The target is a lipocalin-like domain-containing protein from Algibacter. Its site centres on an exposed β-strand, with acidic residues and a hydrophobic patch along and around it.

Target sequence: MSCSSDNDDNDKDSILLGVWQTSEVTTEATTTFTLVFGDNNTGLSIYAIETNTGEETSSLEPFNWELNGKVVTLLDTDVSGNSYEINDDGQLELTGSAGVVVLDKISNDYSDYY

Starting minibinder, 85 residues: QSPFRIVLNRILRELKDFDIPEKLIELYVKNILKPGGKISFIYQDKSKTVELDLIFDAKTREITVRALNKKTGLKLDAIVPVPPQ

Modelled complex:
Amino acid sequence: MSCSSDNDDNDKDSILLGVWQTSEVTTEATTTFTLVFGDNNTGLSIYAIETNTGEETSSLEPFNWELNGKVVTLLDTDVSGNSYEINDDGQLELTGSAGVVVLDKISNDYSDYY
Amino acid sequence: QSPFRIVLNRILRELKDFDIPEKLIELYVKNILKPGGKISFIYQDKSKTVELDLIFDAKTREITVRALNKKTGLKLDAIVPVPPQ
């Protein structure tokens, strides 16, 4: 048995697996939203705020996910109906956000969260 | 066992009844050992919401661990020593 890298499902999962993030900076705080996609259709949603005085708070919520084509649906979260799409630029975009909520892939290595 | 691992294990023992994934606690403890270190997080899954605060005092070399399970009312206010390095 030689190389077995021709599984199309692996290609889609491989692109999604990892750490995706966006940040917004205001005069009062930096807000960071992170989605981690890991093994067995599990993931972690992290919403973090760092104030300009250096205080940090985070909200962490595990979720399950389903990938259908380039559309990923997050299950078992507080936000009903969350759906994201991997766009043509390789970014993870919240469906219906008109490009307002767009996350960049910052790492392929999700293991620090698991 | 390294001093970091000792501190982590002490914190995990204090938090054993809060049922937070140990890897997430490790991630936050790794980043707290600096002057003025203070980290707060909320862990929420389908069965629980846990508010957790970790506060490192570099002068005393102690970590204050405060936790509250908002569903059950379980509460922790503990102090964990950090070995000198």
């Amino acid at each position: 048995m030689s190389c077995s890298s021709d599984n199309d499902d692996n290609d889609k999962d491989s692109i999604l697996l990892g750490v995706w993030q966006t940040s917004e900076v205001t005069t009062e705080a930096t807000t960071t939203f992170t989605l981690v996609f890991g093994d067995n259709n599990t993931g972690l949603s992290i919403y973090a705020i760092e104030t300009n005085t250096g205080e940090e708070t985070s909200s962490l919520e595990p979720f399950n996910w389903e990938l259908n084509g380039k559309v990923v649906t997050l299950l078992d979260t507080d936000v009903s109906g969350n759906s994201y799409e991997i766009n043509d630029d390789g970014q993870l975009e919240l469906t219906g956000s008109a490009g307002v909520v767009v996350l960049d892939k910052i790492s392929n290595d999700y293991s620090d969260y698991y | 066992q390294s001093p970091f691992r000792i501190v982590l294990n002490r914190i995990l023992r204090e938090l054993k009844d809060f049922d937070i994934p140990e890897k997430l606690i490790e991630l936050y403890v790794k980043n707290i050992l600096k002057p003025g270190g203070k980290i707060s997080f909320i862990y929420q899954d389908k069965s629980k919401t846990v508010e957790l605060d970790l506060i490192f005092d570099a002068k005393t070399r102690e970590i204050t661990v405060r936790a509250l399970n908002k569903k059950t009312g379980l509460k922790l206010d503990a102090i964990v020593p950090v070995p000198p390095q």

The binder's first strand pairs with the backbone of target Glu56, Ser58 and Leu60, while its second helix lies against target Leu44, Leu60 and Tyr113. All structures here, and all verdicts on binding, come from computation rather than measurement. Each variant is made from, and compared with, the incumbent, the best design so far.

## Variant 1: Asn31Lys

Problem: Asn31, in the binder's second helix, has no steady contact with the target. What does Asn31Lys do?

Solution: Predicted affinity rises sharply, and this variant becomes the incumbent. Lys31 forms a salt bridge with target Glu56, and this charge pairing probably explains the gain. Binder Ile39 also settles against Glu56, while binder Ser40 leaves target Thr57.

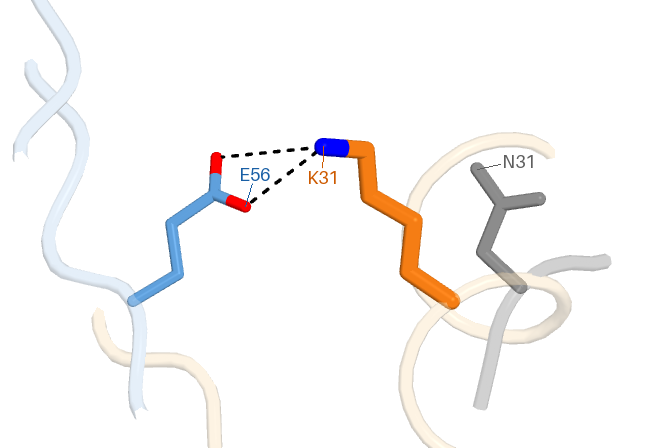
Asn31Lys beside target Glu56, with the old side chain gray, the new one orange and target residues blue. The close-ups each come from a single predicted structure, whose polar contacts are dashed; the text follows the consensus of the predictions, so the two can differ.

## Variant 2: Phe41Ile

Problem: Phe41, in the binder's first strand, rests against target Ser58 and Leu60. How does Phe41Ile fare?

Solution: Predicted affinity increases, and the substitution is kept. Ile41 only grazes those residues, and binder Tyr28 loses its hydrogen bond to Ser58, so contacts do not explain the gain. A smaller, β-branched side chain may suit the paired strand better.

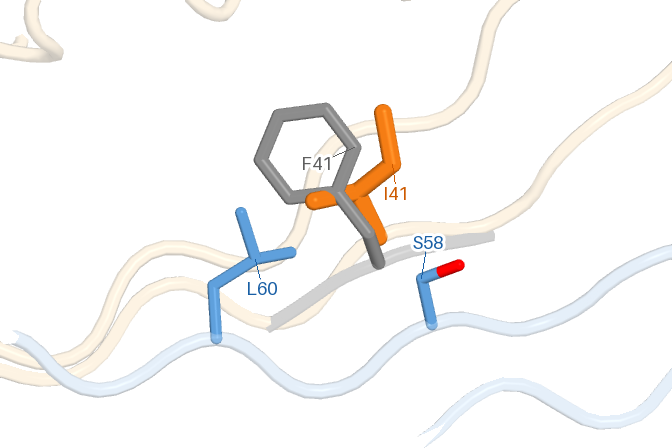
Phe41Ile with target Ser58 and Leu60.

## Variant 3: Lys31Arg

Problem: The binder's helical Lys31 forms a salt bridge with target Glu56. What follows from Lys31Arg?

Solution: Predicted affinity is about the same, so lysine stays. Arginine makes the same bridge, and binder Ser40 regains contact with target Thr57. Positive charge seems to matter more than the group carrying it.

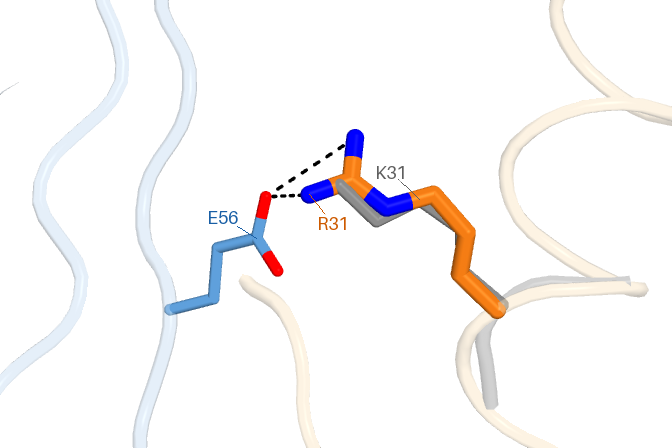
Lys31Arg with target Glu56.

## Variant 4: Gln44Tyr

Problem: Gln44, in the binder's strand, shares a backbone hydrogen bond with target Leu60. What is the effect of Gln44Tyr?

Solution: The predicted effect is negative, and the incumbent stands. Tyr44 keeps the bond and adds contact with target Glu61. The contacts leave the loss unexplained, though the large ring may be awkward to accommodate.

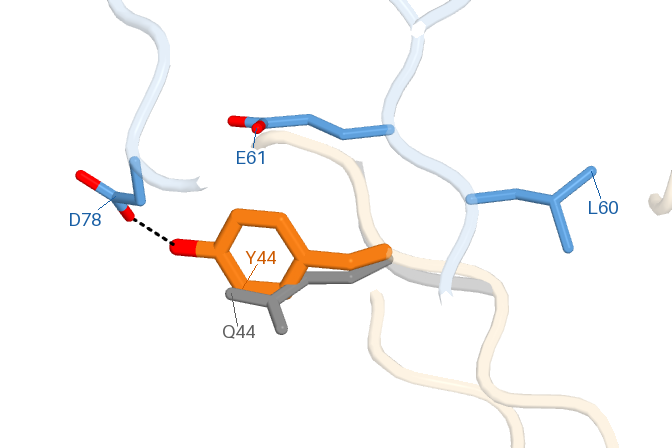
Gln44Tyr with target Leu60, Glu61 and Asp78.

## Variant 5: Lys31Met

Problem: Binder Lys31 reaches from the helix to the carboxylate of target Glu56. What happens with Lys31Met?

Solution: Predicted affinity falls steeply, and lysine is retained. The variant cannot be placed reliably on the target. Methionine is similarly long but uncharged, which suggests that the salt bridge is what makes this position valuable.

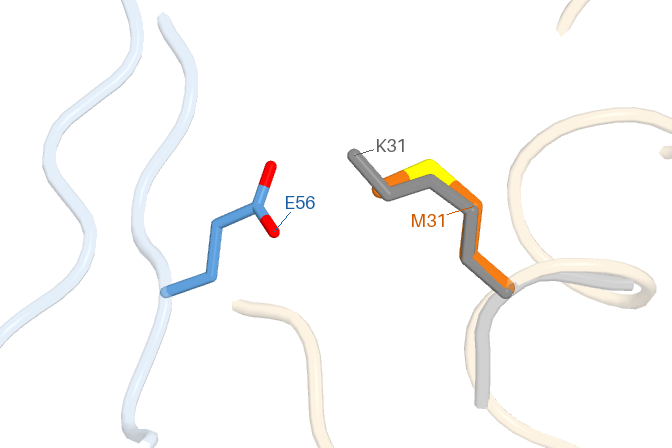
Lys31Met with target Glu56, the variant laid onto the earlier design's pose.

## Variant 6: Gln44Ala

Problem: Binder Gln44 pairs with target Leu60 across the two strands. How does shortening it, in Gln44Ala, affect the design?

Solution: The modelled interaction is essentially unchanged, and the incumbent remains. Ala44 makes the same backbone hydrogen bond, so the glutamine side chain appears to contribute little in this design.

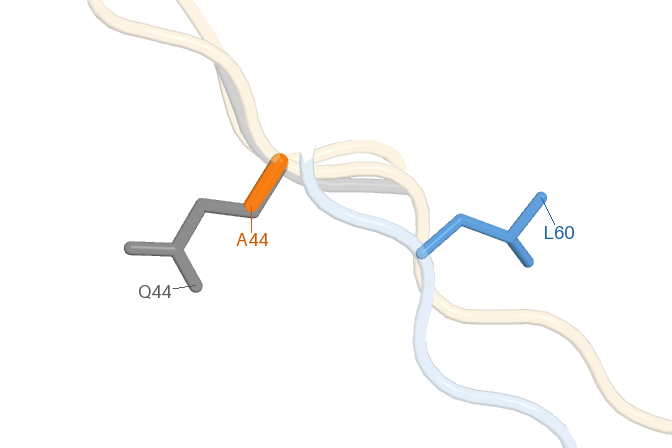
Gln44Ala with target Leu60.

## Variant 7: Gln44His

Problem: Gln44His puts an imidazole ring at the same binder position, whose backbone bonds to target Leu60. What results?

Solution: Predicted affinity holds roughly level, and glutamine stays. His44 keeps the backbone bond and touches target Glu61, as tyrosine does. That contact alone therefore seems neither to help nor to account for tyrosine's penalty.

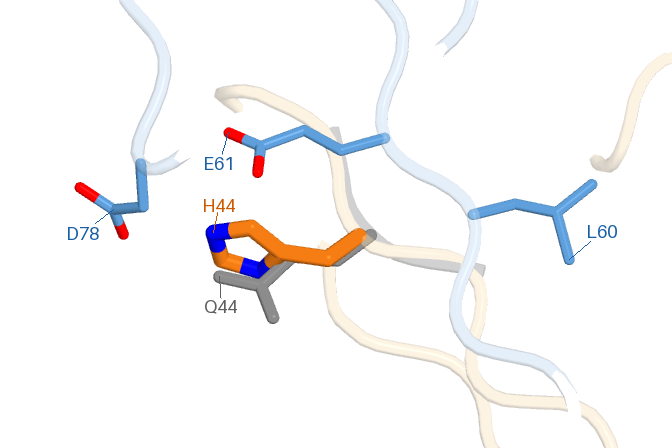
Gln44His with target Leu60, Glu61 and Asp78.

## Variant 8: Lys38Gln

Problem: Lys38, early in the binder's strand, lies against target Glu55. What does Lys38Gln do?

Solution: The variant is predicted to bind worse and is set aside. Gln38 only brushes target Glu56, although binder Tyr28 recovers its hydrogen bond to target Ser58. Removing a positive charge beside these glutamates probably costs electrostatic attraction.

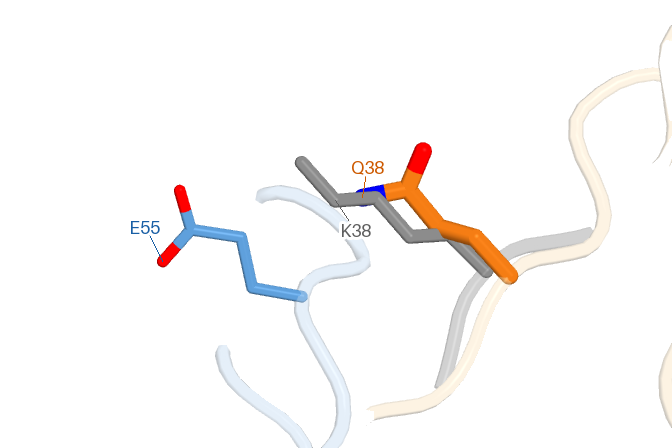
Lys38Gln with target Glu55.

## Variant 9: Tyr28Leu

Problem: Tyr28, in the binder's second helix, covers target Ser58 and Leu60. How does Tyr28Leu compare?

Solution: The modelled interaction gets much weaker, so tyrosine stays. No dependable bound arrangement emerges. Leucine is hydrophobic, but it may lack the reach and flat face needed to cover this part of the target strand.

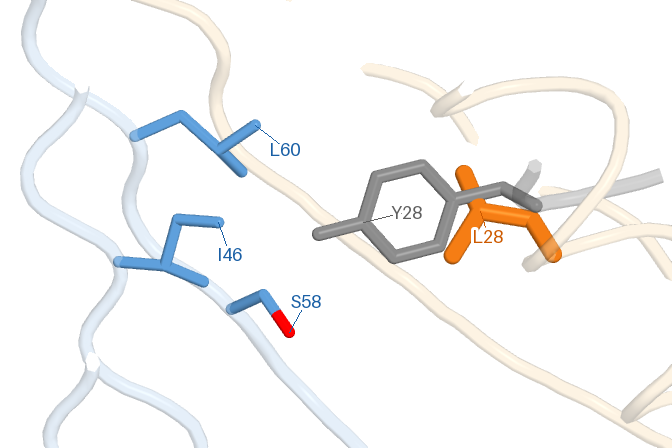
Tyr28Leu with target Ile46, Ser58 and Leu60.

## Variant 10: Asp45Gly

Problem: Asp45 ends the binder's strand and sits against target Pro62. What comes of Asp45Gly?

Solution: Predicted affinity decreases, leaving the incumbent in place. Gly45 hardly reaches Pro62. Losing the side chain may be the cause, and glycine's flexibility could also loosen the end of the strand.

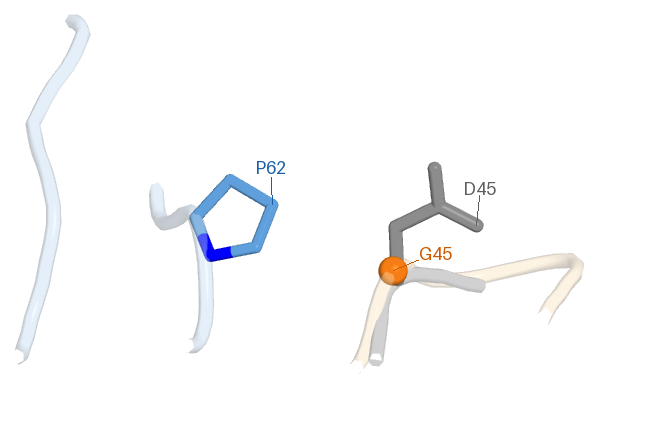
Asp45Gly with target Pro62.

## Variant 11: Tyr43Phe

Problem: Tyr43, in the binder's strand, also meets target Pro62. What happens when Tyr43Phe removes its hydroxyl?

Solution: Predicted affinity falls, and tyrosine is retained. Phe43 still meets Pro62. Binder Ser40 gains contact with target Thr57, while binder Lys23 loses contact with target Tyr113. The hydroxyl appears useful, though the contacts do not show why.

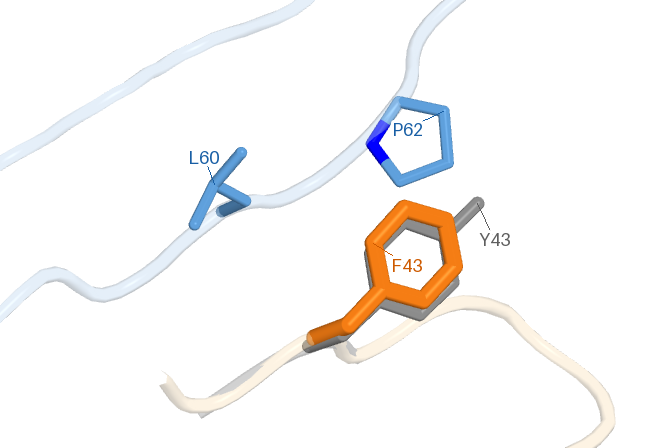
Tyr43Phe with target Leu60 and Pro62.

## Variant 12: Tyr28Thr

Problem: The ring of binder Tyr28 extends from the helix to target Ser58 and Leu60. What is the effect of Tyr28Thr?

Solution: The predicted effect is strongly negative, and the incumbent stands. As with leucine, the modelled complex is too uncertain to interpret. A hydroxyl on a short side chain apparently cannot replace the large aromatic residue.

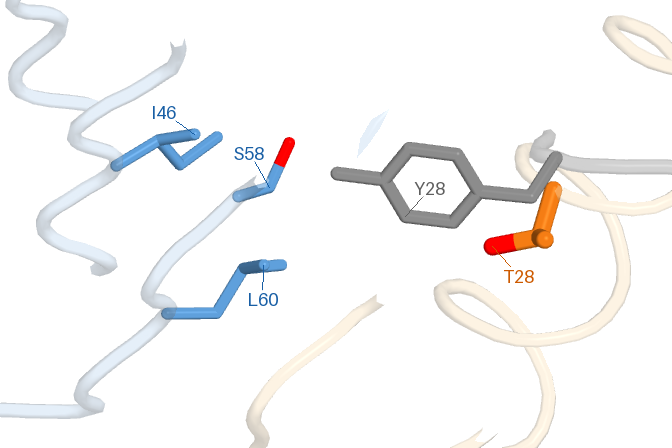
Tyr28Thr with target Ile46, Ser58 and Leu60.

## Variant 13: Pro35Lys

Problem: Pro35, at the end of the binder's second helix, makes no lasting target contact. How does Pro35Lys fare?

Solution: This variant is predicted to bind better and becomes the incumbent. Lys35 forms salt bridges with target Glu50 and Glu56 and a hydrogen bond to the backbone of target Gly54. Hydrogen bonds also appear from binder Tyr28 to target Ser58 and from binder Gln44 to target Asp78. The likely reason is that a flexible, positive side chain complements this acidic cluster.

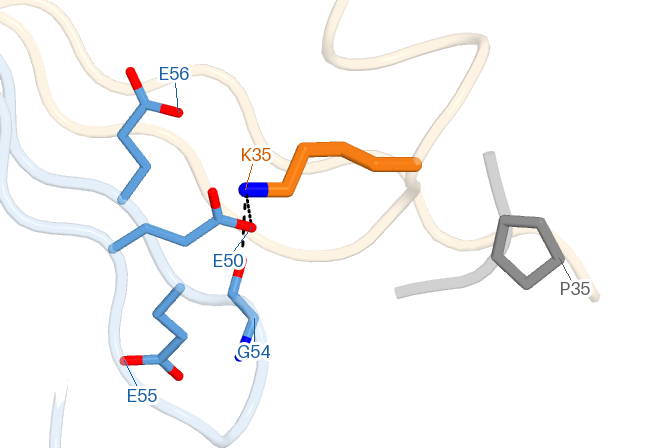
Pro35Lys with target Glu50, Gly54, Glu55 and Glu56, the old binder laid onto the new pose.

## Variant 14: Asp45Met

Problem: In the new incumbent, binder Asp45 still touches target Pro62 from the strand's end. What does Asp45Met do?

Solution: The modelled interaction gets weaker, so aspartate stays. Met45 keeps the Pro62 contact, but binder Gln44 loses its hydrogen bond to target Asp78, and binder Lys46 no longer nestles against target Asp76. Since glycine also does worse, aspartate may help set the local geometry.

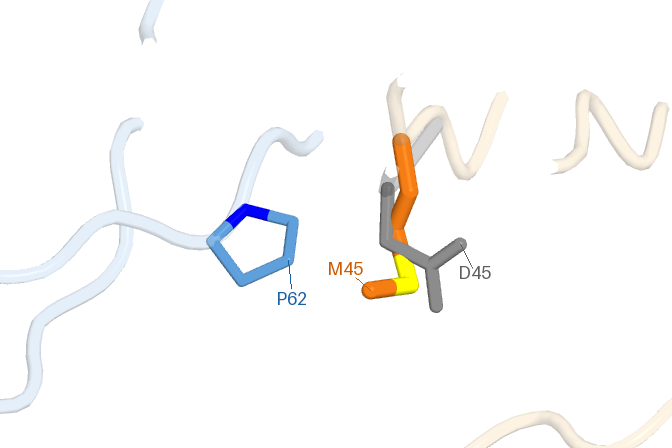
Asp45Met with target Pro62.

## Variant 15: Tyr43Arg

Problem: Binder Tyr43 presents its ring to target Pro62. What follows when Tyr43Arg puts a positive charge at this strand position?

Solution: Predicted affinity decreases greatly, and the substitution is dropped. Arg43 touches target Leu60 and Pro62, and binder Ile41 gains contact with Leu60, but binder Tyr28 loses both its packing and its hydrogen bond with target Ser58. Tyr43 may support a seating of the binder that neither arginine nor phenylalanine reproduces.

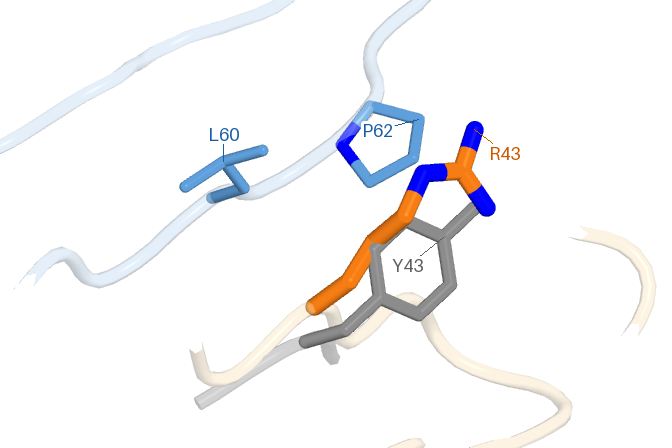
Tyr43Arg with target Leu60 and Pro62.

## Variant 16: Ile41Tyr

Problem: Ile41, in the binder's strand, only skims target Ser58 and Leu60. How does Ile41Tyr compare?

Solution: The variant is predicted to bind far worse, and isoleucine remains. Tyr41 presses against both residues, while binder Tyr28 loses its hydrogen bond and packing with Ser58. Phenylalanine also trails isoleucine, so aromatic bulk seems ill suited here, and tyrosine may additionally crowd Tyr28.

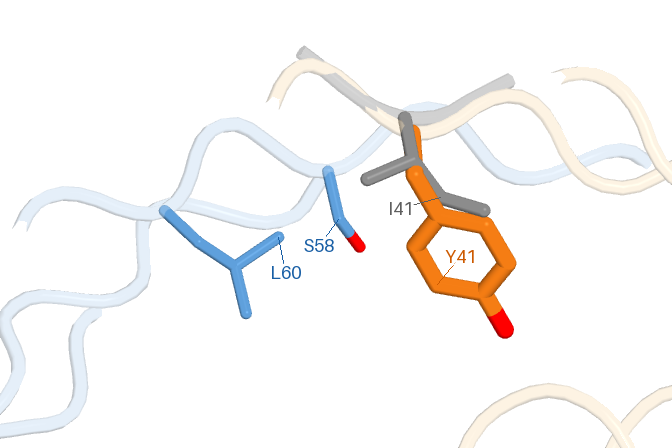
Ile41Tyr with target Ser58 and Leu60.

## Variant 17: Ser40Asp

Problem: Ser40, in the binder's strand, makes backbone hydrogen bonds with target Glu56 and Ser58. What results from Ser40Asp?

Solution: Predicted affinity shows no clear change, and serine stays. Asp40 keeps those bonds and adds contact with target Thr57. The position seems to work mainly through its backbone, which would explain why a negative charge is tolerated.

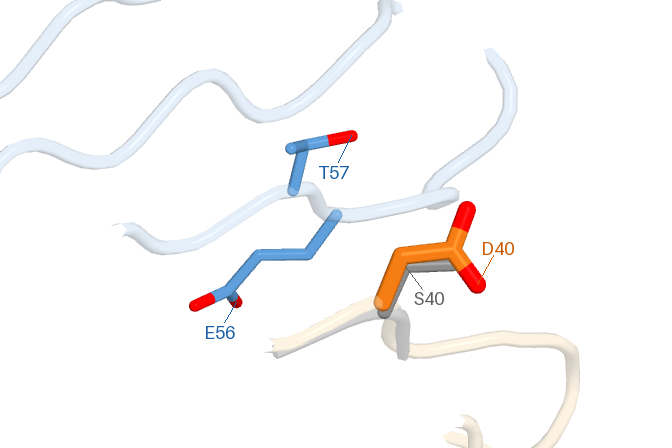
Ser40Asp with target Glu56 and Thr57.

## What this target wants

The best design overall is variant 13, which carries Asn31Lys, Pro35Lys and Phe41Ile. It is predicted to bind far better than the start, with a confidently modelled interface.

Final sequence: QSPFRIVLNRILRELKDFDIPEKLIELYVKKILKKGGKISIIYQDKSKTVELDLIFDAKTREITVRALNKKTGLKLDAIVPVPPQ

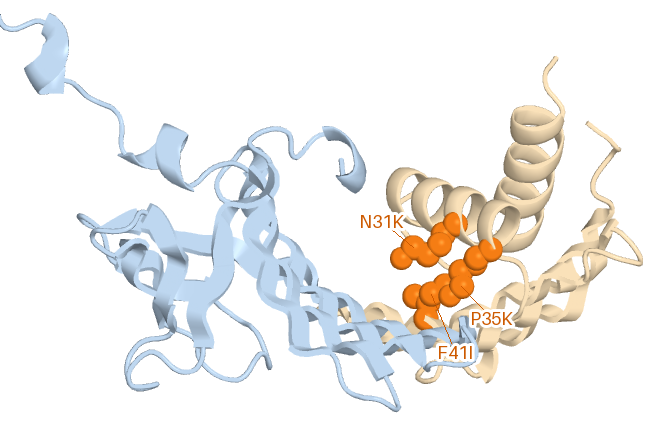
The whole final complex, with the target pale blue, the binder pale orange and the side chains that differ from the start as orange spheres.

The predictions favor a binder strand whose residues 38, 40, 42 and 44 pair with the backbone of target Glu56, Ser58 and Leu60. Some side chains there have latitude: binder position 40 accepts serine or aspartate, and 44 accepts glutamine, alanine or histidine, though tyrosine does worse.

Around that pairing, they favor positive side chains at binder positions 31, 35 and 38, near target Glu50, Glu55 and Glu56. They also favor binder Tyr28 over target Ser58 and Leu60, a compact isoleucine at binder position 41, and binder Tyr43 and Asp45 against target Pro62. Binder Lys23, Leu24, Leu27 and Lys46 add further contacts, but their preferences are untested.

The changes to avoid most, given their large predicted losses, are removing the charge at binder position 31, shrinking Tyr28, and placing arginine at 43 or tyrosine at 41.